Interviewer: How does an antibody grip a site where greasy side chains lie among arginines and a lysine? The target is Ragulator complex protein LAMTOR5.

Target: MIRPLTLVCMLCVRMKNPSIVGVLCTDSQGLNLGCRGTLSDEHAGVISVLAQQAAKLTSDPTDIPMVCLESDNGNIMIQKRDGITVAVHKMAS

Starting Fv: VH: QVQLQESGPGLVKPSETLSLTCTVSGGSDDDYYDSWIRQPPGKGLEWIGYIDDDEYTDYNPSLRSRVTISVDTSKNQFSLKLSSVTAADTAVYYCARNTVSDSDDDEAELIWGQGTMVTVSS VL: DIQMTQSPSSLSASVGDRVTITCQASQDIIKYLNWYQQKPGKAPKLLIYDASTLYTGVPSRFSGSGSGTDFTFTISSLQPEDIATYYCQQAIKAPLTFGLGTKVDIK

A model of the two together, with the target as the first chain:
């Protein structure tokens, strides 16, 4: 988990893993808070909506679902935490 | 413990390039990003931009066309270059480091340098 | 860019007084707001992050509250060493932006 003091989106941490090729952070309204690599401003809205809809599958606010989109281009893992949605695009190693 | 110290010329002529270096001592295993912030005399604080330990940068749009932040990992230093300076660029320049904690129990840290005054004058 | 509007621009209070400073963001920043103290000739010092969390080593007379767009910083009992300029700063999105500051004096 990333705990920033002065910038919410800690893109450097996720890009140190060579399998991680994209990172994006967005708020609940789809505003891009920061992105890097294969994920860009155009993905922010969709990623935010996916996280919001996935949260409706659980009634327990402490049960934070992770959305995993598996494709030929690896996985996009999406999770909402503390009002921020983080998406990480990871290629097969 | 991590310490930061700015260095560079205190006087820069108009239209020239302001060049500063921040030397980091007492390194840590934590991931981090490094920032430059400035404060004109008697005025507020302006974020200039950052560079992280993978050398990715982001700059304040108001300065982006004139700013370059770079790192020399062999010397534990990061640098600011601001081109085409004018009197409006006269300020105290600070470097700062944010550490990024990947543990719920660890507090992220923010460490500032002492600041260095840069005057732009003929 | 997210504009931070800080109020008041200055104030004077007596030792022992409760001091309150407000900060308003031009858009929702959730809880990602920092408060800094700066004394003349010194770098800013982080007091509070995430709107209400006290930074390590900061006296408990300092506190913060708020979420969304409206935030409050409080000194519960003003001390002579608290003479400084105080800044809020949003930490949710680049470019990171600061309030214009509140100068606090002892009368």
């Amino acid at each position: 988990m990333i705990r920033p003091l002065t910038l919410v989106c800690m893109l450097c941490v996720r890009m140190k893993n060579p399998s991680i090729v994209g990172v994006l952070c967005t708020d609940s309204q789809g505003l891009n808070l920061g992105c890097r690599g294969t994920l860009s401003d155009e993905h922010a809205g969709v990623i935010s909506v996916l996280a919001q809809q996935a949260a409706k599958l659980t009634s327990d606010p402490t049960d934070i679902p992770m959305v995993c989109l598996e494709s030929d281009n690896g996985n996009i893992m999406i999770q909402k935490r503390d009002g921020i949605t983080v998406a990480v695009h990871k290629m097969a190693s | 413990q991590v310490q930061l110290q700015e260095s560079g010329p205190g006087l820069v002529k108009p239209s020239e390039t302001l060049s500063l270096t921040c030397t980091v001592s007492g390194g840590s295993d934590d991931d981090y990003y490094d920032s430059w912030i400035r404060q004109p005399p008697g005025k507020g604080l302006e974020w200039i931009g950052y560079i992280d330990d993978d050398e990715y940068t982001d700059y304040n749009p108001s300065l982006r066309s004139r700013v370059t932040i770079s790192v020399d990992t062999s010397k534990n230093q990061f640098s600011l270059k601001l081109s085409s300076v004018t009197a409006a660029d006269t300020a105290v320049y600070y470097c700062a480091r944010n550490t990024v904690s990947d543990s719920d129990d660890d507090e992220a840290e923010l460490i500032w340098g002492q600041g260095t005054m840069v005057t732009v004058s003929s | 860019d997210i504009q931070m509007t800080q109020s008041p621009s200055s104030l004077s209070a007596s030792v022992g007084d409760r001091v309150t400073i407000t900060c308003q963001a031009s858009q929702d920043i959730i809880k990602y707001l920092n408060w800094y103290q700066q004394k003349p000739g010194k770098a800013p010092k982080l007091l509070i992050y995430d709107a209400s969390t006290l930074y390590t080593g900061v006296p408990s007379r300092f506190s913060g509250s708020g979420s969304g767009t409206d935030f409050t910083f409080t000194i519960s009992s003003l001390q002579p060493e608290d003479i400084a300029t105080y800044y809020c700063q949003q930490a949710i999105k680049a470019p990171l932006t600061f309030g214009l500051g509140t100068k606090v004096d002892i009368k």

Designer: It must suit both chemistries. All structures and binding changes here are computed, not measured. Numbering is sequential along each chain; binder residues are marked heavy or light, and the rest are the target's.

Interviewer: The first round makes heavy V to I at position 100, heavy L to T at 110 and light Y to W at 55. The valine grazes I2, the others L5. Your estimate?

Designer: Binding likely holds level, so the start stays. The pose shifts, with heavy I100 reaching L11 and R14 and the others P4, but lost hydrogen bonds to R3 may offset that.

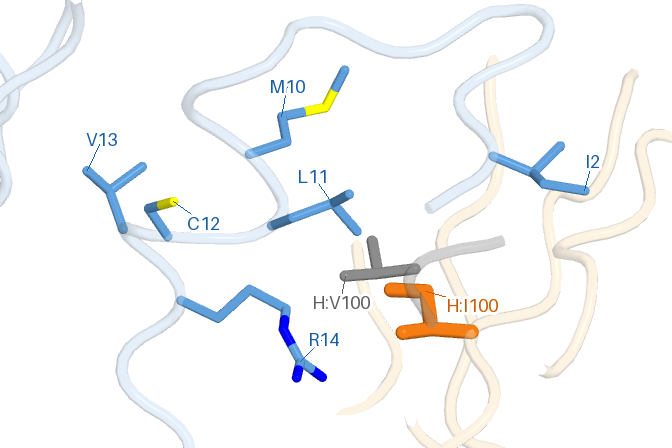
Heavy V to I at 100 near I2, L11 and R14, with the old side chain gray, the new orange and the target blue. These views use one predicted model apiece and draw its polar contacts as dashes; only those that persist from model to model count as bonds in the text.

Interviewer: Heavy Y56 lies against R36, while light I92 and K93 share L33. Does replacing them with F, N and E, respectively, weaken binding?

Designer: Yes, sharply, in the prediction. No reliable pose emerges to explain why.

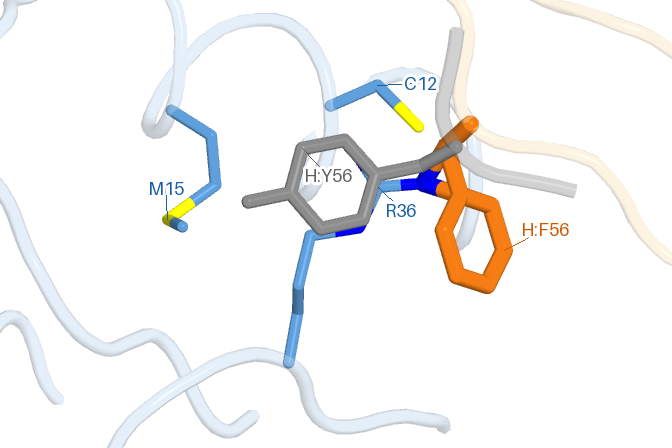
Heavy Y to F at 56, with M15 and R36.

Interviewer: Next come heavy V to L at 100, light Y to W at 32 and light D to W at 50. The tyrosine touches V8, D82 and I84; the aspartate brushes P4. Enhancing or reducing?

Designer: Expected to be enhancing, and all three are kept. In a shifted pose, heavy L100 meets helical C9, C12 and V13, light W32 covers P4, T6 and L7, and light W50 meets R3 and D82. Together they probably bury more surface.

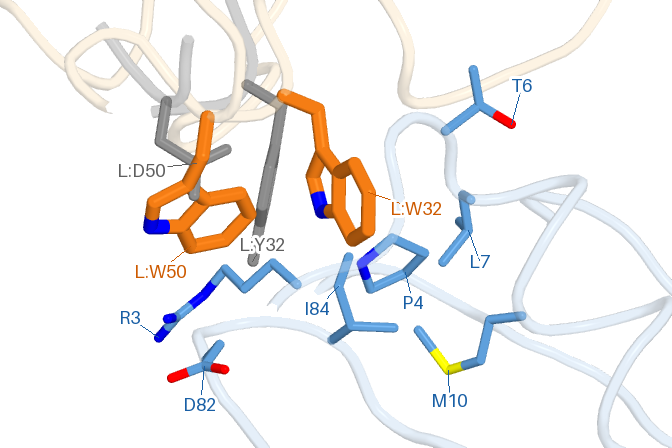
Light Y to W at 32 and D to W at 50, with R3, P4, L7 and D82.

Interviewer: Heavy D53 pairs with K16, and light I92 touches L33 and I84. Should I expect a boost from D to E and I to L there?

Designer: No, expect a steep decline. The salt bridge survives, but light L92 misses I84 and light K93 loses its hydrogen bond to N32. Isoleucine's branching may fit better.

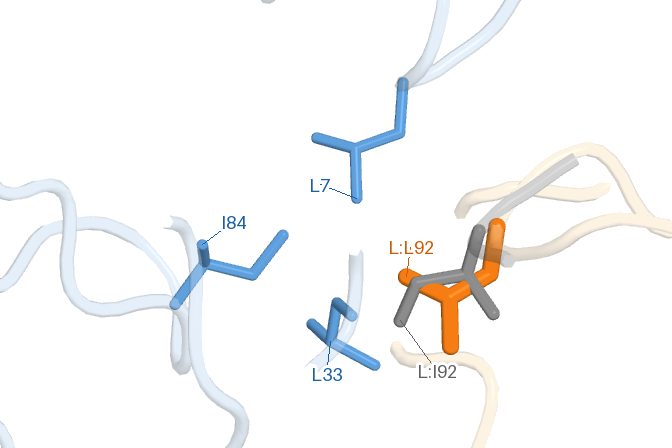
Light I to L at 92, with L33 and I84.

Interviewer: Does binding rise with heavy D to V at 31, heavy Y to T at 56 and light I to A at 92? The originals touch K16, R36, and L33 with I84.

Designer: No, predicted binding falls far. The pose is uncertain, though smaller side chains could leave gaps.

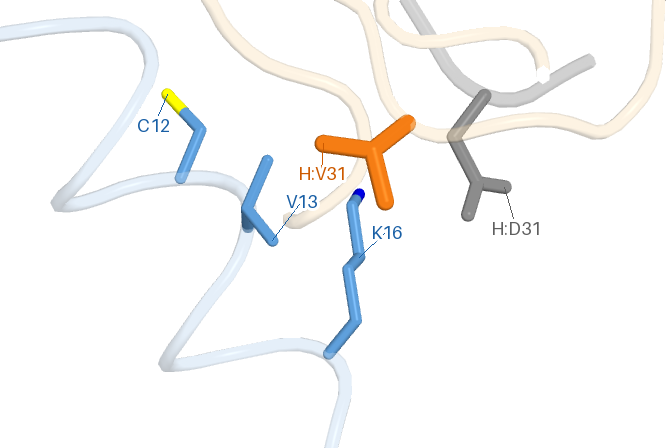
Heavy D to V at 31, overlaid on the earlier pose near K16.

Interviewer: Estimate heavy D to N at 58, S to W at 103 and D to G at 105. The first two lack steady contacts; the third skims I2.

Designer: Binding likely improves, making this the best design so far. Heavy W103 nestles among R3, P4, M10, R81 and V86 and hydrogen-bonds to D82, while heavy D102 gains a salt bridge to R14. An indole suits such mixed surroundings, though no replacement is tested alone.

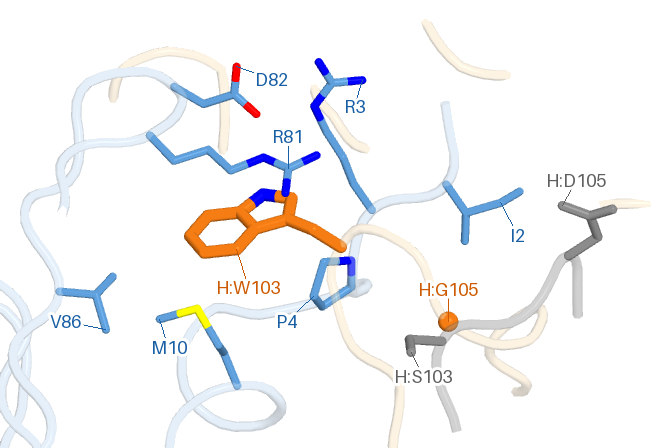
Heavy S to W at 103 and D to G at 105 near I2, M10 and D82, with the old binder overlaid on the new pose.

Interviewer: Do heavy D to N at 54, which pairs with K16, and heavy A to V at 108, against L5, weaken binding?

Designer: Yes, they are predicted to. The valine keeps L5, but the asparagine only grazes M15 and K16, suggesting the charge matters.

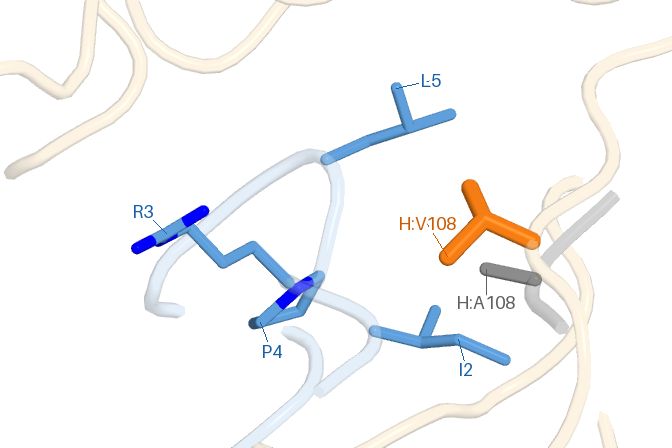
Heavy A to V at 108, with P4 and L5.

Interviewer: Take heavy Y to N at 33, light Y to M at 49 and light K to R at 93. The first touches T6, V8, C9 and C12, the second L5, the third N32 and L33. Enhancing or reducing?

Designer: Expected to be strongly reducing. Light M49 keeps L5, but heavy N33 and light R93 hardly reach the target. Asparagine may be too small and polar for that helix face.

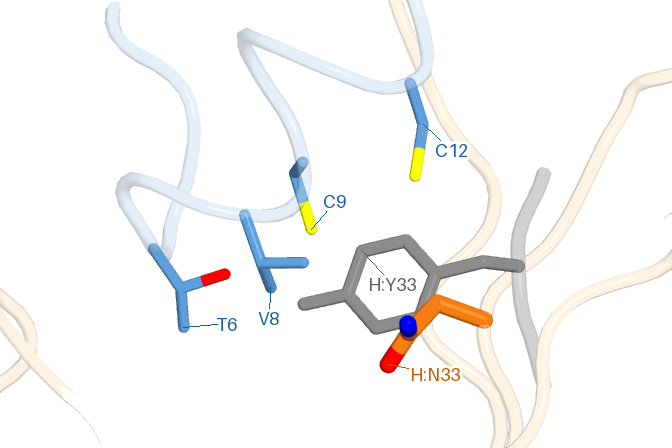
Heavy Y to N at 33, with T6, V8 and C9.

Interviewer: Should I expect a boost from heavy S to E at 101, heavy W to S at 103 and light W to S at 32? The serine skims P4, C9 and V13; both tryptophans cover P4 and its surroundings.

Designer: No, expect a large decline, with no dependable pose. Removing two big rings plausibly strips away packing.

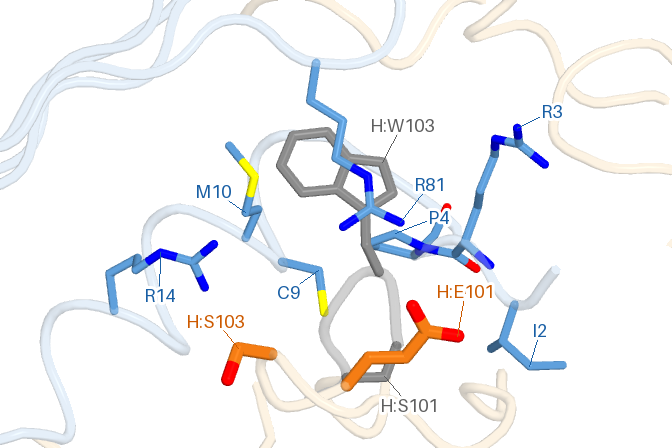
Heavy W to S at 103 and S to E at 101, overlaid on the earlier pose near P4 and M10.

Interviewer: Heavy Y50 touches V8 and C12, light Y49 touches L5, and light W50 touches R3 and D82. Does binding rise after Y to W at the first two and W to R at the third?

Designer: No, modelled binding drops heavily. The placement is unreliable, but the new arginine might repel R3.

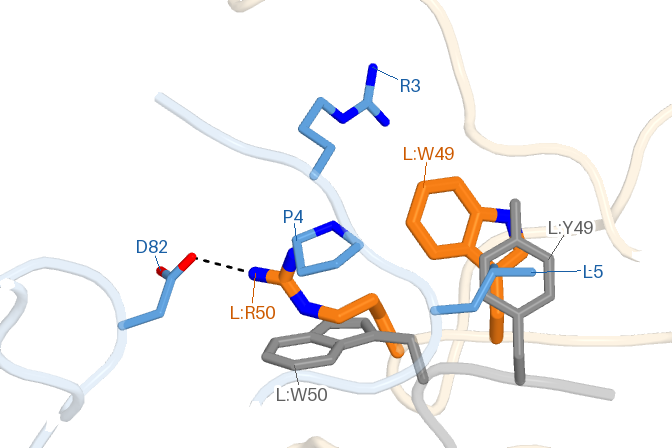
Light Y to W at 49 and W to R at 50, with R3, L5 and D82.

Interviewer: Estimate heavy Y to M at 33 and D to I at 106. The tyrosine hydrogen-bonds to T6 and lines the helix; the aspartate brushes I2.

Designer: Binding likely improves, and both carry forward. Heavy M33 keeps V8 and C9, heavy I106 still only brushes I2, and heavy D104 gains a backbone hydrogen bond with I2. Nonpolar packing may matter more than the hydroxyl, though either replacement could be responsible.

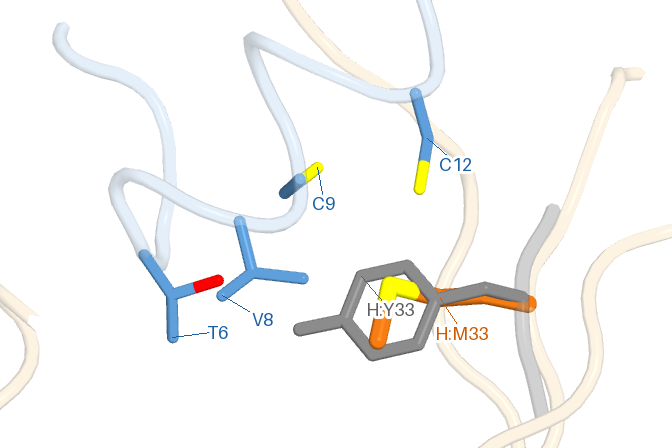
Heavy Y to M at 33, with V8 and C9.

Interviewer: Do heavy Y to E at 56, against R36, and light L to P at 96, against T6, weaken binding?

Designer: Yes, greatly, by prediction, leaving no trustworthy pose. Proline might distort its loop.

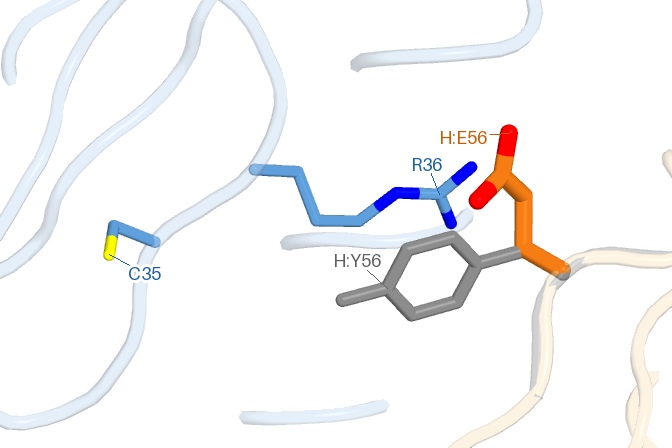
Heavy Y to E at 56, overlaid on the earlier pose near R36.

Interviewer: Now heavy M to Y at 33 and Y to W at 50, both on V8, join light W to R at 32, on P4, T6 and L7. Enhancing or reducing?

Designer: Expected to be severely reducing. With the pose unresolved, contacts cannot explain it.

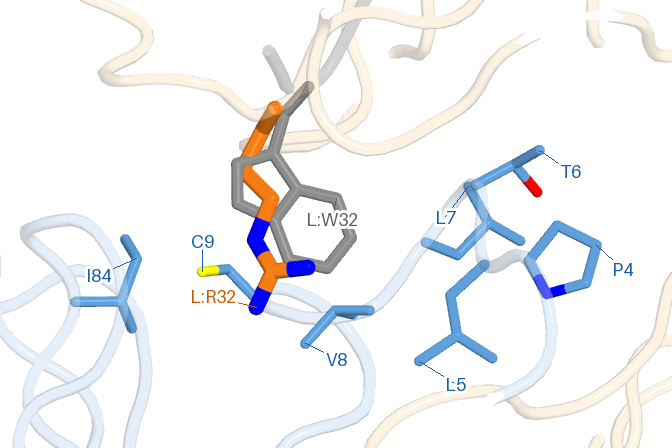
Light W to R at 32, with P4, T6 and L7.

Interviewer: Should heavy Y to D at 56, heavy L to P at 100 and light I to L at 92 boost binding? The originals touch R36, the helix and L33, respectively.

Designer: No, expect a major loss. No pose is convincing, but proline probably cannot cover the helix as leucine does.

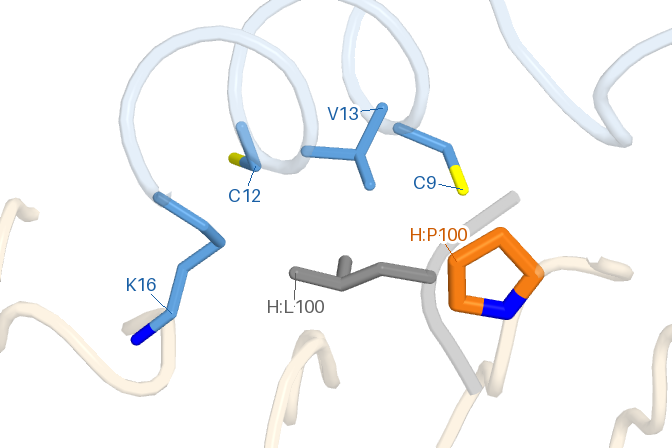
Heavy L to P at 100, overlaid on the earlier pose near C9, C12 and V13.

Interviewer: Does binding rise after heavy Y to K at 56, D to N at 102 and I to V at 106? They currently rest on R36, pair with R14 and graze I2.

Designer: No, computed binding falls steeply, without a settled pose. A more positive charge near two arginines may be unfavorable.

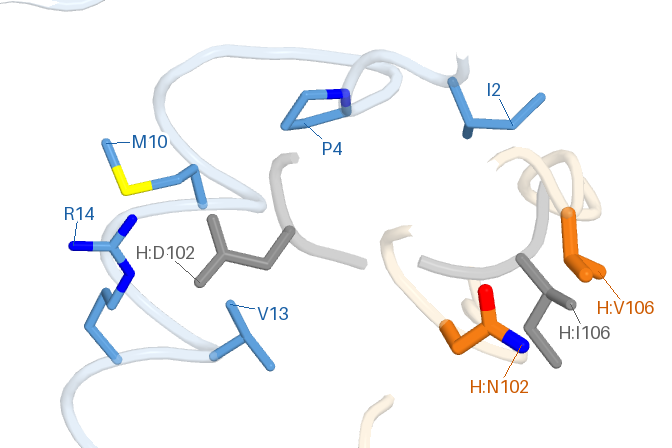
Heavy D to N at 102 and I to V at 106, overlaid on the earlier pose near I2 and R14.

Interviewer: Estimate heavy D to S at 31, heavy S to M at 101 and light Y to V at 49. These pair with K16, skim several residues including V13, and rest on L5.

Designer: Binding likely suffers badly. The new residues still reach K16, V13 and L5, but losing the salt bridge and other packing on K16 may be costly.

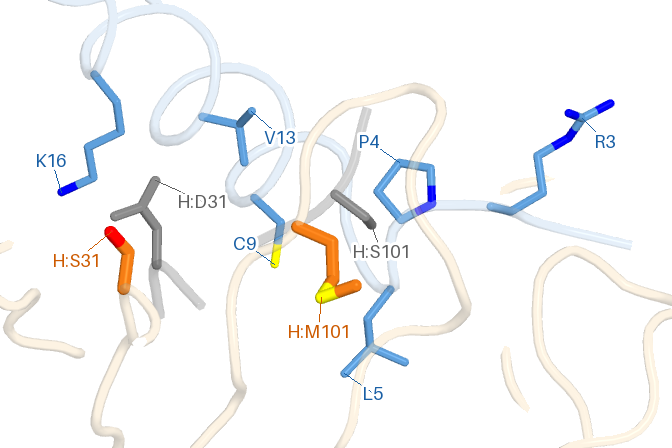
Heavy S to M at 101 and D to S at 31, with V13 and K16.

Interviewer: Which design leads overall?

Designer: The one combining heavy M33, N58, L100, W103, G105 and I106 with light W32 and W50. It is predicted to bind far better than the start, in a confident pose.

Final Fv: VH: QVQLQESGPGLVKPSETLSLTCTVSGGSDDDYMDSWIRQPPGKGLEWIGYIDDDEYTNYNPSLRSRVTISVDTSKNQFSLKLSSVTAADTAVYYCARNTLSDWDGIEAELIWGQGTMVTVSS VL: DIQMTQSPSSLSASVGDRVTITCQASQDIIKWLNWYQQKPGKAPKLLIYWASTLYTGVPSRFSGSGSGTDFTFTISSLQPEDIATYYCQQAIKAPLTFGLGTKVDIK

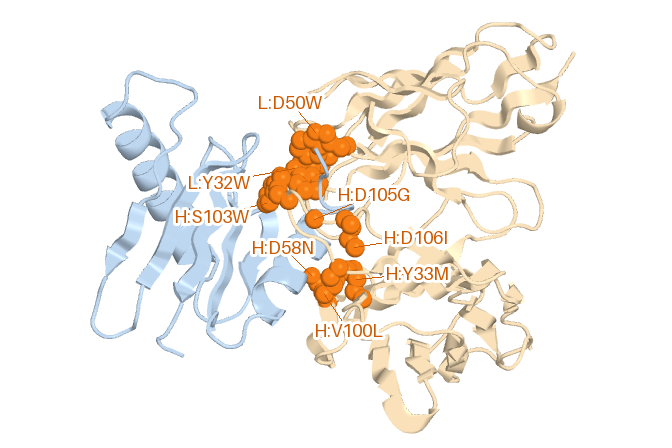
The whole final complex, target pale blue and binder pale orange, with changed side chains as orange spheres.

Interviewer: What does this target want?

Designer: The predictions favor nonpolar packing edged with acids. That means methionine at heavy 33 and leucine at heavy 100 on the helix, plus tryptophans at heavy 103, light 32 and light 50 around the target's N-terminal stretch and D82. Aspartates at heavy 31, 53 and 54 face K16, while heavy D102 pairs with R14 and heavy D52 with R36.

They also favor keeping heavy Y56 on R36, heavy Y50 on the helix, light Y49 on L5, and light I92 and K93 on L33. They disfavor neutralizing the paired acids, trading the tryptophans for polar residues and putting proline at contact positions. Since every round combines replacements, each single-position preference remains an inference.